Side-chain changes in a minibinder against a DUF6036 domain-containing protein

The target was a DUF6036 domain-containing protein from Pseudobdellovibrionaceae.

Target sequence: MGQVTKEQLKELFTRVDKRLKKKLDVYIIGGASAILGYEVIKETNDVDVDGPIDPDFKAIFEDEADTLGLDLYLSSRGIFSPPDGYRNRCHSEDFPAEKLRVWYLDQYDLAISKLDRGLGKDYEDLQRVHKKKPFSYEQLIEIFNNEYINVSAIGNLREKKMNLVDLILNLFGSEYAEDAKKKVGL

Starting binder sequence: MSEKDLSMFDYLIERFEYFEEKFKEFEEKVRNGESSDDDEEKIVEQGENLINLIRIFLRDLLKK

Modelled complex:
Amino acid sequence: MGQVTKEQLKELFTRVDKRLKKKLDVYIIGGASAILGYEVIKETNDVDVDGPIDPDFKAIFEDEADTLGLDLYLSSRGIFSPPDGYRNRCHSEDFPAEKLRVWYLDQYDLAISKLDRGLGKDYEDLQRVHKKKPFSYEQLIEIFNNEYINVSAIGNLREKKMNLVDLILNLFGSEYAEDAKKKVGL
Amino acid sequence: MSEKDLSMFDYLIERFEYFEEKFKEFEEKVRNGESSDDDEEKIVEQGENLINLIRIFLRDLLKK
């Protein structure tokens, strides 16, 4: 398992595009979104996608990854509970392409989608995202309260609120975390 | 120590109590022979997260 960079993923997708026989939109989630959107560097074997994986795309992707010496596989097995409207906020990756369009998560949707399971090791990635493109405290609260709570059907509501407060504590410190506690109703 | 600091201290106590409950659940799985490597990784991650939250809060208190 090696480290994967944004440039490696872009080269891979460029090669995949040349072999596709039809137009395809792919929504990248999880750690690969952090790599593509915010230049996080990670050791990973998986590129997680939202929704079913086109079999031709999977075969081409994994063959080109092997050609480039990348130990990468497409996956759609994880639980993904994004805020409502997350696809409208996704960004397209800028690379030379005729058929393939690659979307990655907006930073707010990336961060909030992790709150189902808690941050764990993810807080370091999100701090790197924050350093590169600072989060707005107010925007995190807004999306959590108005778009995440209404669509998330999985897990304990109190635990999700606590995970948000943990995120705020990690990114902004204790005074902001105390305010977040109040604003999410803890 | 301000009222806001006390509120966050109470929050961290609640986070600690939550971890204790998860650890007891993990211990029960171990006793029943039902634990997995994933269960072990999760409990370690939850413990490390709690330690990190406490460290951040205490450092913020010292800076006041």
């Amino acid at each position: 398992m090696g480290q994967v960079t944004k440039e490696q993923l872009k080269e891979l997708f460029t090669r995949v595009d040349k072999r596709l026989k039809k137009k395809l939109d792919v929504y990248i989630i999880g750690g690969a979104s952090a790599i593509l959107g915010y230049e996080v560097i990670k050791e990973t074997n998986d590129v997680d996608v939202d929704g079913p994986i086109d079999p031709d795309f999977k075969a081409i992707f994994e063959d080109e990854a092997d050609t480039l010496g990348l130990d990468l596989y497409l996956s759609s097995r994880g639980i993904f509970s994004p805020p409502d409207g997350y696809r409208n906020r996704c960004h397209s990756e800028d690379f030379p392409a005729e058929k393939l369009r690659v979307w990655y998560l907006d930073q707010y949707d990336l961060a909030i989608s992790k709150l189902d399971r808690g941050l764990g090791k993810d807080y370091e990635d999100l701090q790197r995202v924050h350093k590169k493109k600072p989060f707005s405290y107010e925007q995190l609260i807004e999306i959590f309260n108005n778009e995440y709570i209404n669509v998330s059907a999985i897990g304990n509501l109190r635990e999700k609120k606590m995970n948000l407060v943990d995120l705020i504590l990690n990114l902004f410190g204790s005074e902001y975390a105390e305010d977040a506690k109040k604003k999410v109703g803890l | 120590m301000s009222e806001k600091d006390l509120s966050m201290f109470d929050y961290l106590i609640e986070r600690f109590e939550y971890f204790e409950e998860k650890f007891k659940e993990f211990e029960e799985k171990v006793r029943n022979g039902e634990s997995s490597d994933d269960d072990e990784e999760k409990i370690v991650e939850q413990g490390e997260n709690l330690i990190n939250l406490i460290r951040i809060f205490l450092r913020d208190l010292l800076k006041k």

All structures and binding changes described here were computational predictions, not experimental observations.

The first variant introduced Ser7Val and Glu48Leu into the starting binder, the initial working design. Ser7, on helix 1, touched target Glu178 and hydrogen-bonded to target Lys181; Glu48, on helix 2, had no stable contact. The pair impaired predicted binding. Val7 kept only the Glu178 contact and Leu48 gained none, so losing the serine's hydrogen bonding may have contributed.

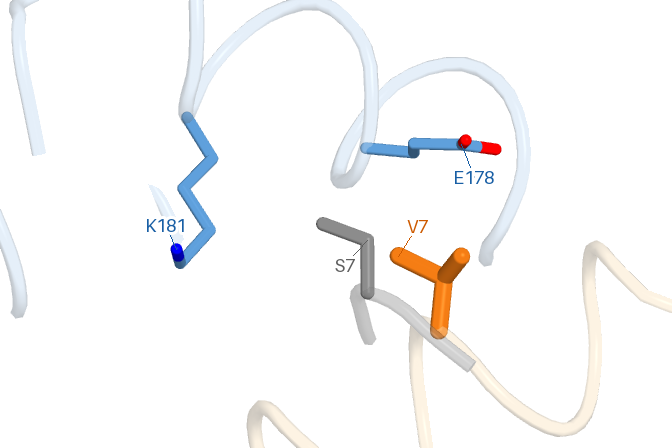
Ser7Val beside target Glu178 and Lys181, with the old side chain gray, the new one orange and target residues blue. Here and below, any dashes link polar atoms that lie close in one sampled model; the text counts only contacts that most of the models share.

Lys4Ala, Ser7Glu and Arg15Asp altered helix 1. Lys4, like Ser7, lay against target Glu178, while Arg15 touched target Met162, hydrogen-bonded to Asn163 and formed a salt bridge with Asp166. Applied to the working design, the changes disfavored modelled binding. Glu7 sat near target Glu178 and Asp15 near target Asp166, suggesting repulsion between carboxylates.

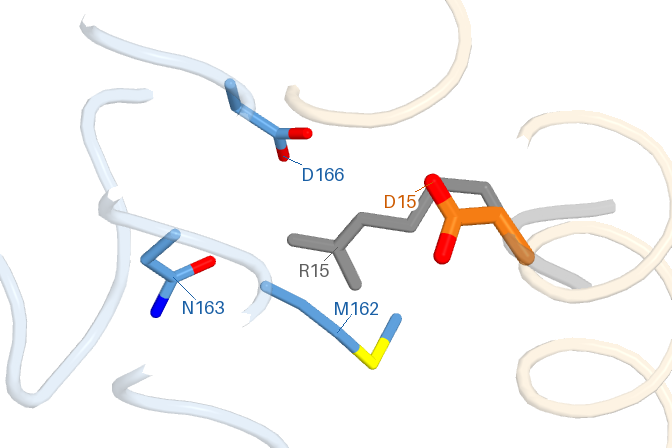
Arg15Asp beside target Met162, Asn163 and Asp166.

Arg15Ile replaced the same arginine, alongside Tyr18His, whose original tyrosine rested on and hydrogen-bonded to target Glu159. In short, predicted binding was far worse. His18 preserved that bond, but Ile15 touched only target Met162. A hydrocarbon side chain cannot satisfy target Asn163 or Asp166, which plausibly explained part of the loss.

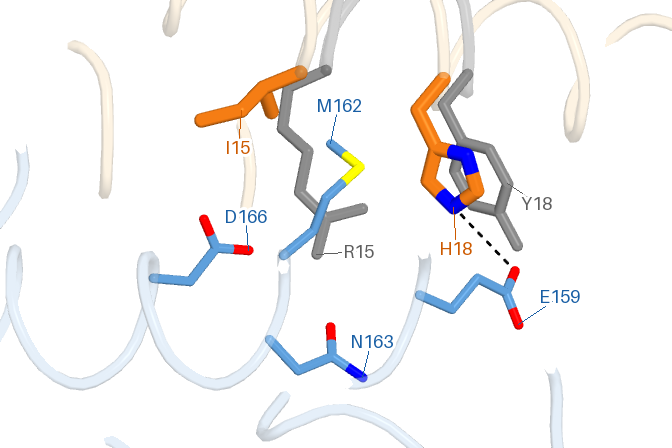
Arg15Ile and Tyr18His with target Glu159, Met162, Asn163 and Asp166.

Arg15Val was combined with Leu53His and Phe57Thr. On helix 2, Leu53 lay against target Asp166 and Leu169, and Phe57 against target Ser174. The variant was predicted to leave the binder much less able to bind. It could not be placed reliably on the target, so no new contacts were available to explain why.

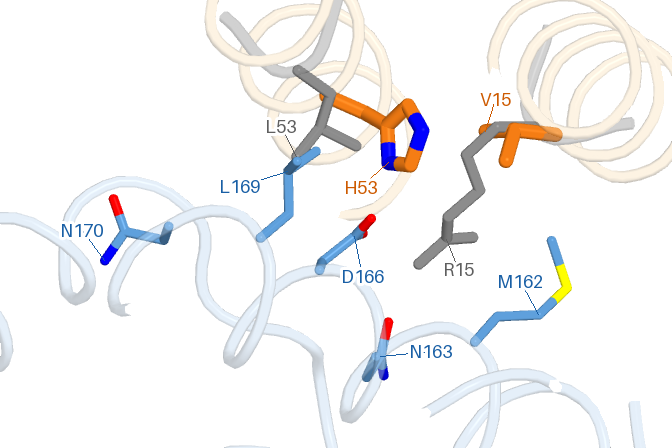
Arg15Val and Leu53His with target Met162, Asp166 and Leu169.

Ser7Ala, Lys22Leu and Asp60Glu followed. Ser7 hydrogen-bonded to target Lys181, Lys22 had no lasting partner, and Asp60 bonded to both backbone and side chain of target Ser174. The combination weakened computed binding. Ala7 and Glu60 lost those hydrogen bonds, a possible cause, and Leu22 only grazed target Glu159.

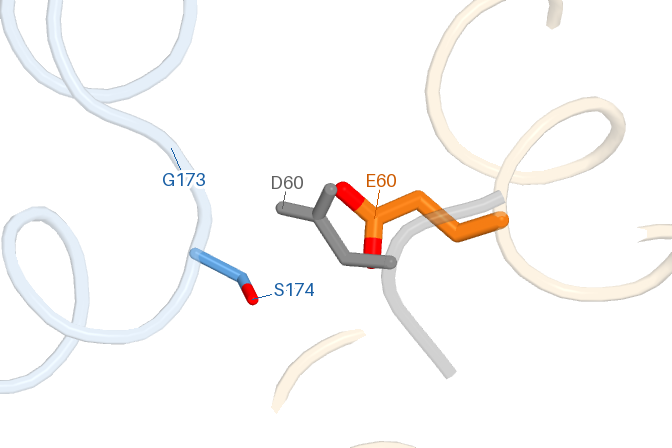
Asp60Glu beside target Gly173 and Ser174.

Asp60Glu was then combined with Ser35Ala in the loop and Gln46Lys on helix 2, two positions without stable target contacts. These changes favored predicted binding and entered the working design. The binder shifted, Glu60 settled against target Gly173, and Lys46 formed a salt bridge with target Glu159. That charge pair was a plausible source of the gain, although it was not tested alone.

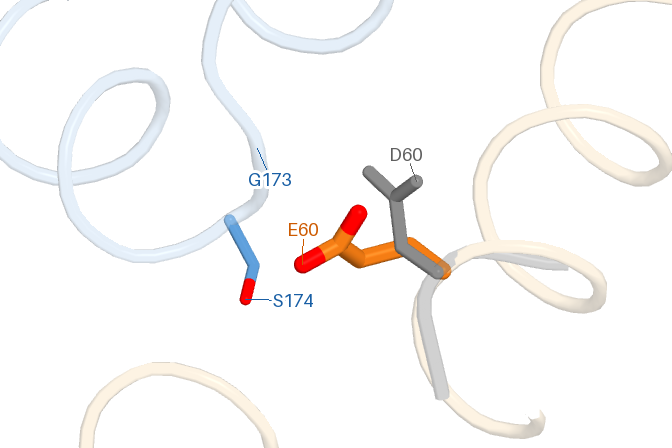
Asp60Glu near target Gly173 and Ser174, with the old binder superimposed on the new pose.

Asp5Gln and Glu45Gln removed two negative charges. Asp5 had hydrogen-bonded to target Ser174, and Glu45 had formed a salt bridge with target Arg117. The computed outcome was much worse. Gln5 made no persistent contact, and Gln45 left Arg117 for target Gly120 and the Gly118 backbone. Losing both original partners may have been costly in this background.

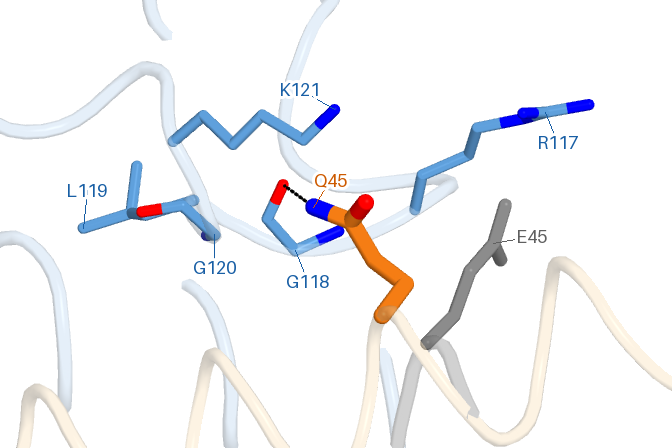
Glu45Gln beside the target segment from Arg117 to Lys121.

The next variant carried Tyr18Phe, Arg55Glu and Glu60Lys. Tyr18 hydrogen-bonded to target Asn156 and Glu159, Arg55 brushed target Tyr123, and Glu60 touched target Gly173. The resulting binder was expected to bind less well. Phe18 lost the hydroxyl's bonds, although Glu55 bonded to target Tyr123 and Lys60 to the target Asn170 backbone. These mixed contacts identified no single cause.

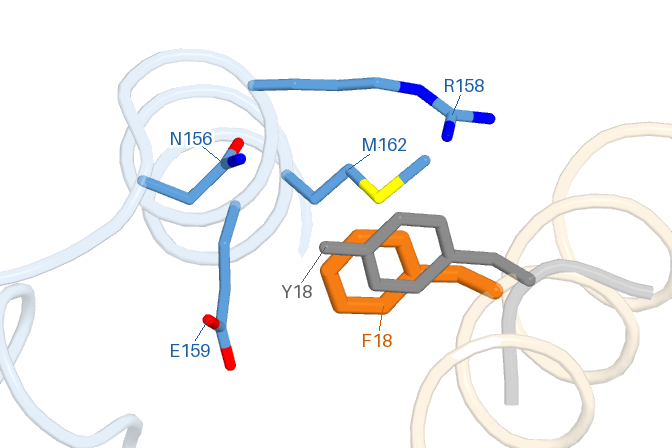
Tyr18Phe with target Asn156, Arg158, Glu159 and Met162.

Lys4Tyr, Tyr11Glu and Asn52Glu were made together. Lys4 touched target Glu175 and Glu178, Tyr11 nestled against target Val165, Lys181 and Leu186, and Asn52 met target Tyr123 and the Gly120 backbone. The changes severely impaired predicted binding, and no dependable bound arrangement emerged. A carboxylate in the largely nonpolar surroundings of Tyr11 was one possible reason.

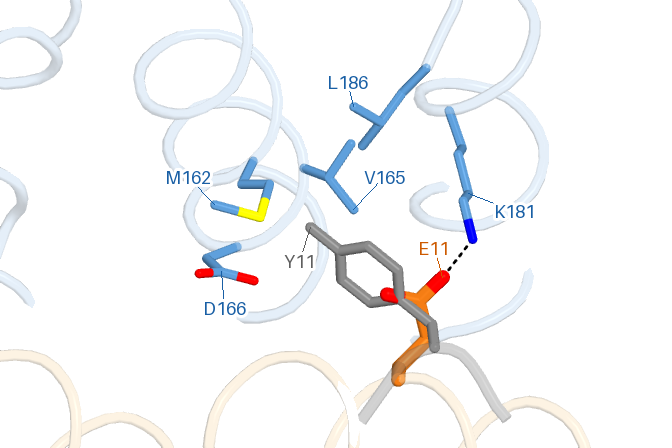
Tyr11Glu with target Met162, Val165, Lys181 and Leu186.

Lys4Ala was next paired with Met8Ile. Besides touching the two glutamates, Lys4 lay near the positively charged target Lys182; Met8 contacted target Ser174, Ala177 and Glu178. The pair favored modelled binding and was carried forward. Ala4 fitted against target Ser174 and Glu175, and Ile8 reached target Leu169. Reduced repulsion, better hydrophobic packing or both could have been responsible.

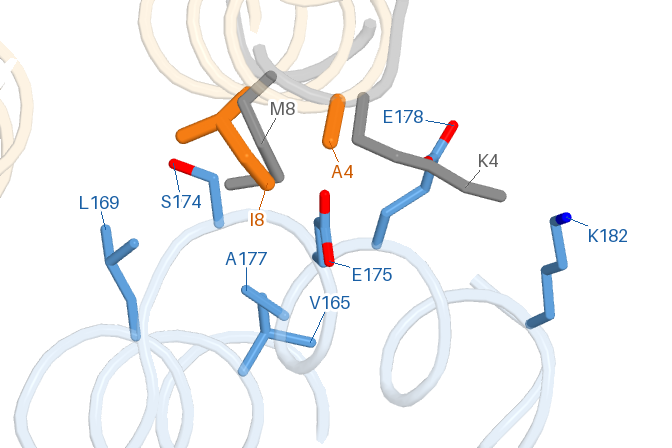
Met8Ile and Lys4Ala with target Leu169, Ser174, Glu175, Ala177 and Lys182.

Ser7Thr, Arg15Gln and Phe57Tyr came next. Ser7 touched target Glu178, Arg15 paired with target Asp166, and Phe57 skimmed target Leu169 and Ser174. In a word, the predicted effect was neutral, and the working design was retained. Thr7 hydrogen-bonded to Glu178, Gln15 did so to Asp166, and Tyr57 leaned on Leu169. An uncharged donor thus seemed tolerable at binder position 15, unless the other changes compensated.

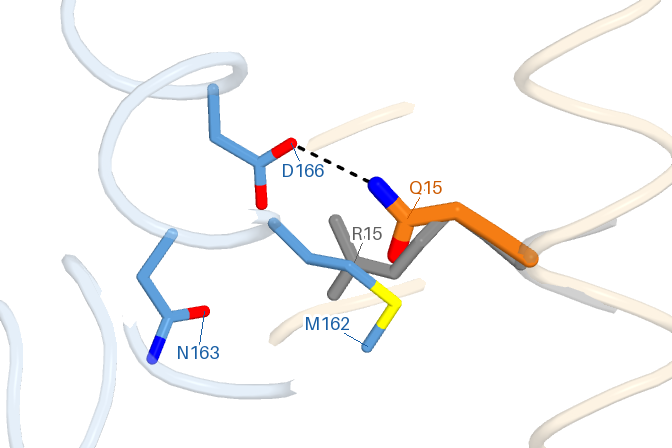
Arg15Gln beside target Met162, Asn163 and Asp166.

Another variant combined Glu14Asp, Asn49Leu and Ile56Val. Glu14 formed a salt bridge with target Lys181, Asn49 hydrogen-bonded to the backbone of target Arg117 and Gly120, and Ile56 contacted target Tyr123, Leu169 and Asn170. The binder was predicted to be far less able to bind. The shorter Asp14 and Val56 no longer reached Lys181 and Tyr123, respectively, and Leu49 touched target Gly118 without the backbone bonds. Lost reach and lost hydrogen bonding may both have mattered.

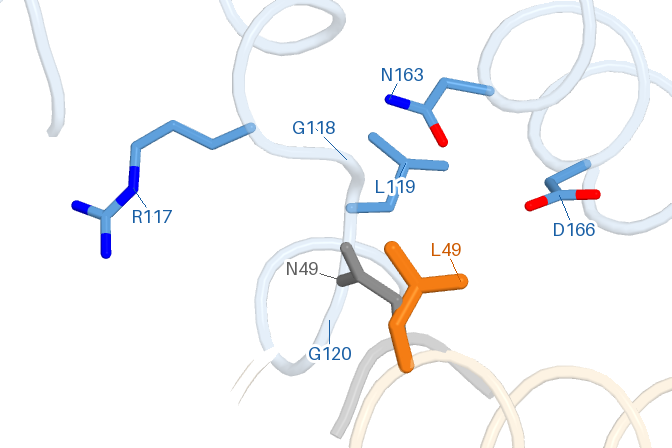
Asn49Leu with target Arg117, Gly118 and Gly120.

Asp5Gln was then tried with Tyr18Asn and Lys64Ser. Asp5 bonded to target Ser174, Tyr18 engaged target Asn156, Arg158, Glu159 and Met162, and the terminal Lys64 had no regular partner. The changes left predicted binding about the same and were not kept. Gln5 and Asn18 only brushed Ser174 and Met162, respectively. Binder Glu14 moved to target Arg158 and Met162, perhaps offsetting the missing ring.

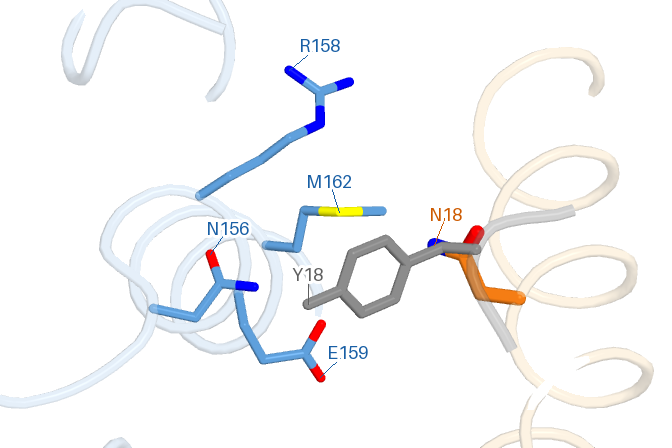
Tyr18Asn with target Asn156, Arg158, Glu159 and Met162.

Asp5Gln and Glu45Gln reappeared, now with Phe16Lys. Asp5 still bonded to target Ser174 and Glu45 paired with target Arg117, while Phe16 lacked a stable target contact. The set favored computed binding and joined the working design. Gln45 stayed against Arg117, Gln5 grazed Ser174, and binder Glu60 gained hydrogen bonds to Ser174, possibly standing in for Asp5. Lys16 found no target partner. The contrast with the earlier pair could have reflected either Phe16Lys or the Ala4 and Ile8 background.

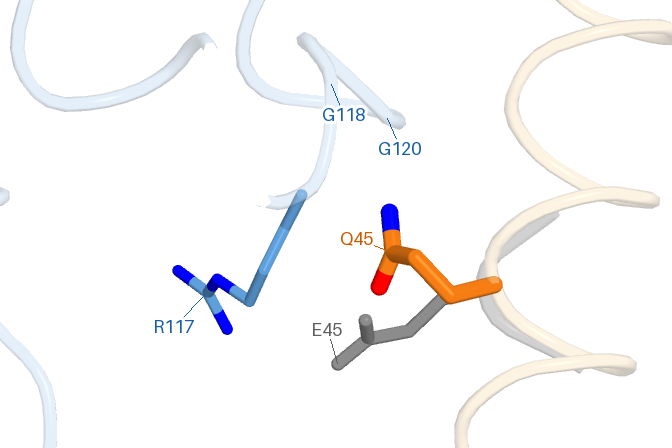
Glu45Gln beside target Arg117, Gly118 and Gly120.

Phe9Ala, Glu27Lys and Glu48Val replaced residues that did not consistently touch the target. The modelled result was essentially neutral, and the changes were not adopted. Only Val48 gained a contact, with target Gly120, suggesting that these positions contributed little to the interface.

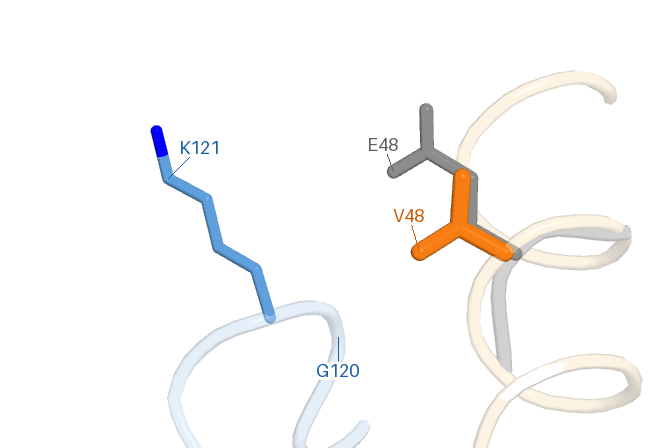
Glu48Val beside target Gly120 and Lys121.

Arg55His and Phe57Met altered helix 2, where Arg55 lightly touched target Tyr123 and Phe57 skimmed target Leu169 and Ser174. The variant was expected to be less able to bind. Both new side chains remained marginal, while binder Ser7 and Ile8 lost packing against target Glu178, and binder Tyr11 against target Leu186. The effect may therefore have been indirect.

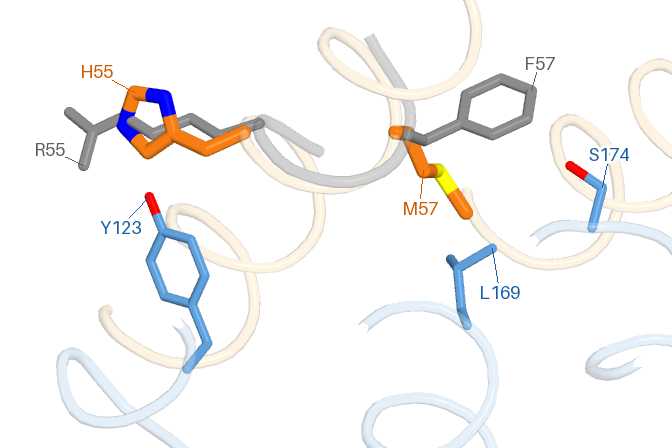
Phe57Met and Arg55His with target Tyr123, Leu169 and Ser174.

The best design carried Lys4Ala, Asp5Gln, Met8Ile, Phe16Lys, Ser35Ala, Glu45Gln, Gln46Lys and Asp60Glu. It was predicted to bind far better than the starting binder, with a confidently modelled interface.

Final binder sequence: MSEAQLSIFDYLIERKEYFEEKFKEFEEKVRNGEASDDDEEKIVQKGENLINLIRIFLRELLKK

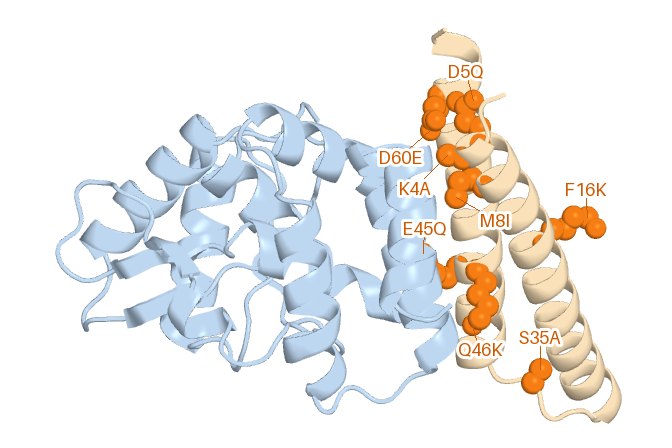
The final complex, with the target pale blue, the binder pale orange and side chains differing from the start as orange spheres.

Although no change was tested alone, the predictions favored nonpolar packing flanked by matched polar groups. Binder Ile8, Leu53 and Ile56 gathered around target Leu169, with a small Ala4 nearby and aromatic Tyr11 against target Val165 and Leu186. Binder Arg15 and Lys46 complemented target Asp166 and Glu159, and binder Glu14 reached target Lys181. Hydrogen-bonding side chains suited binder positions 49 and 52 at the target backbone around Gly120, position 60 at target Ser174, and position 7, where serine or threonine served. Binder Tyr18 made broad contacts but appeared replaceable in one setting, as did Arg15 by glutamine.

The predictions disfavored variants with acidic residues at binder positions 7, 11 or 15, nonpolar residues at 7, 15 or 49, or shortened side chains at 14 and 56.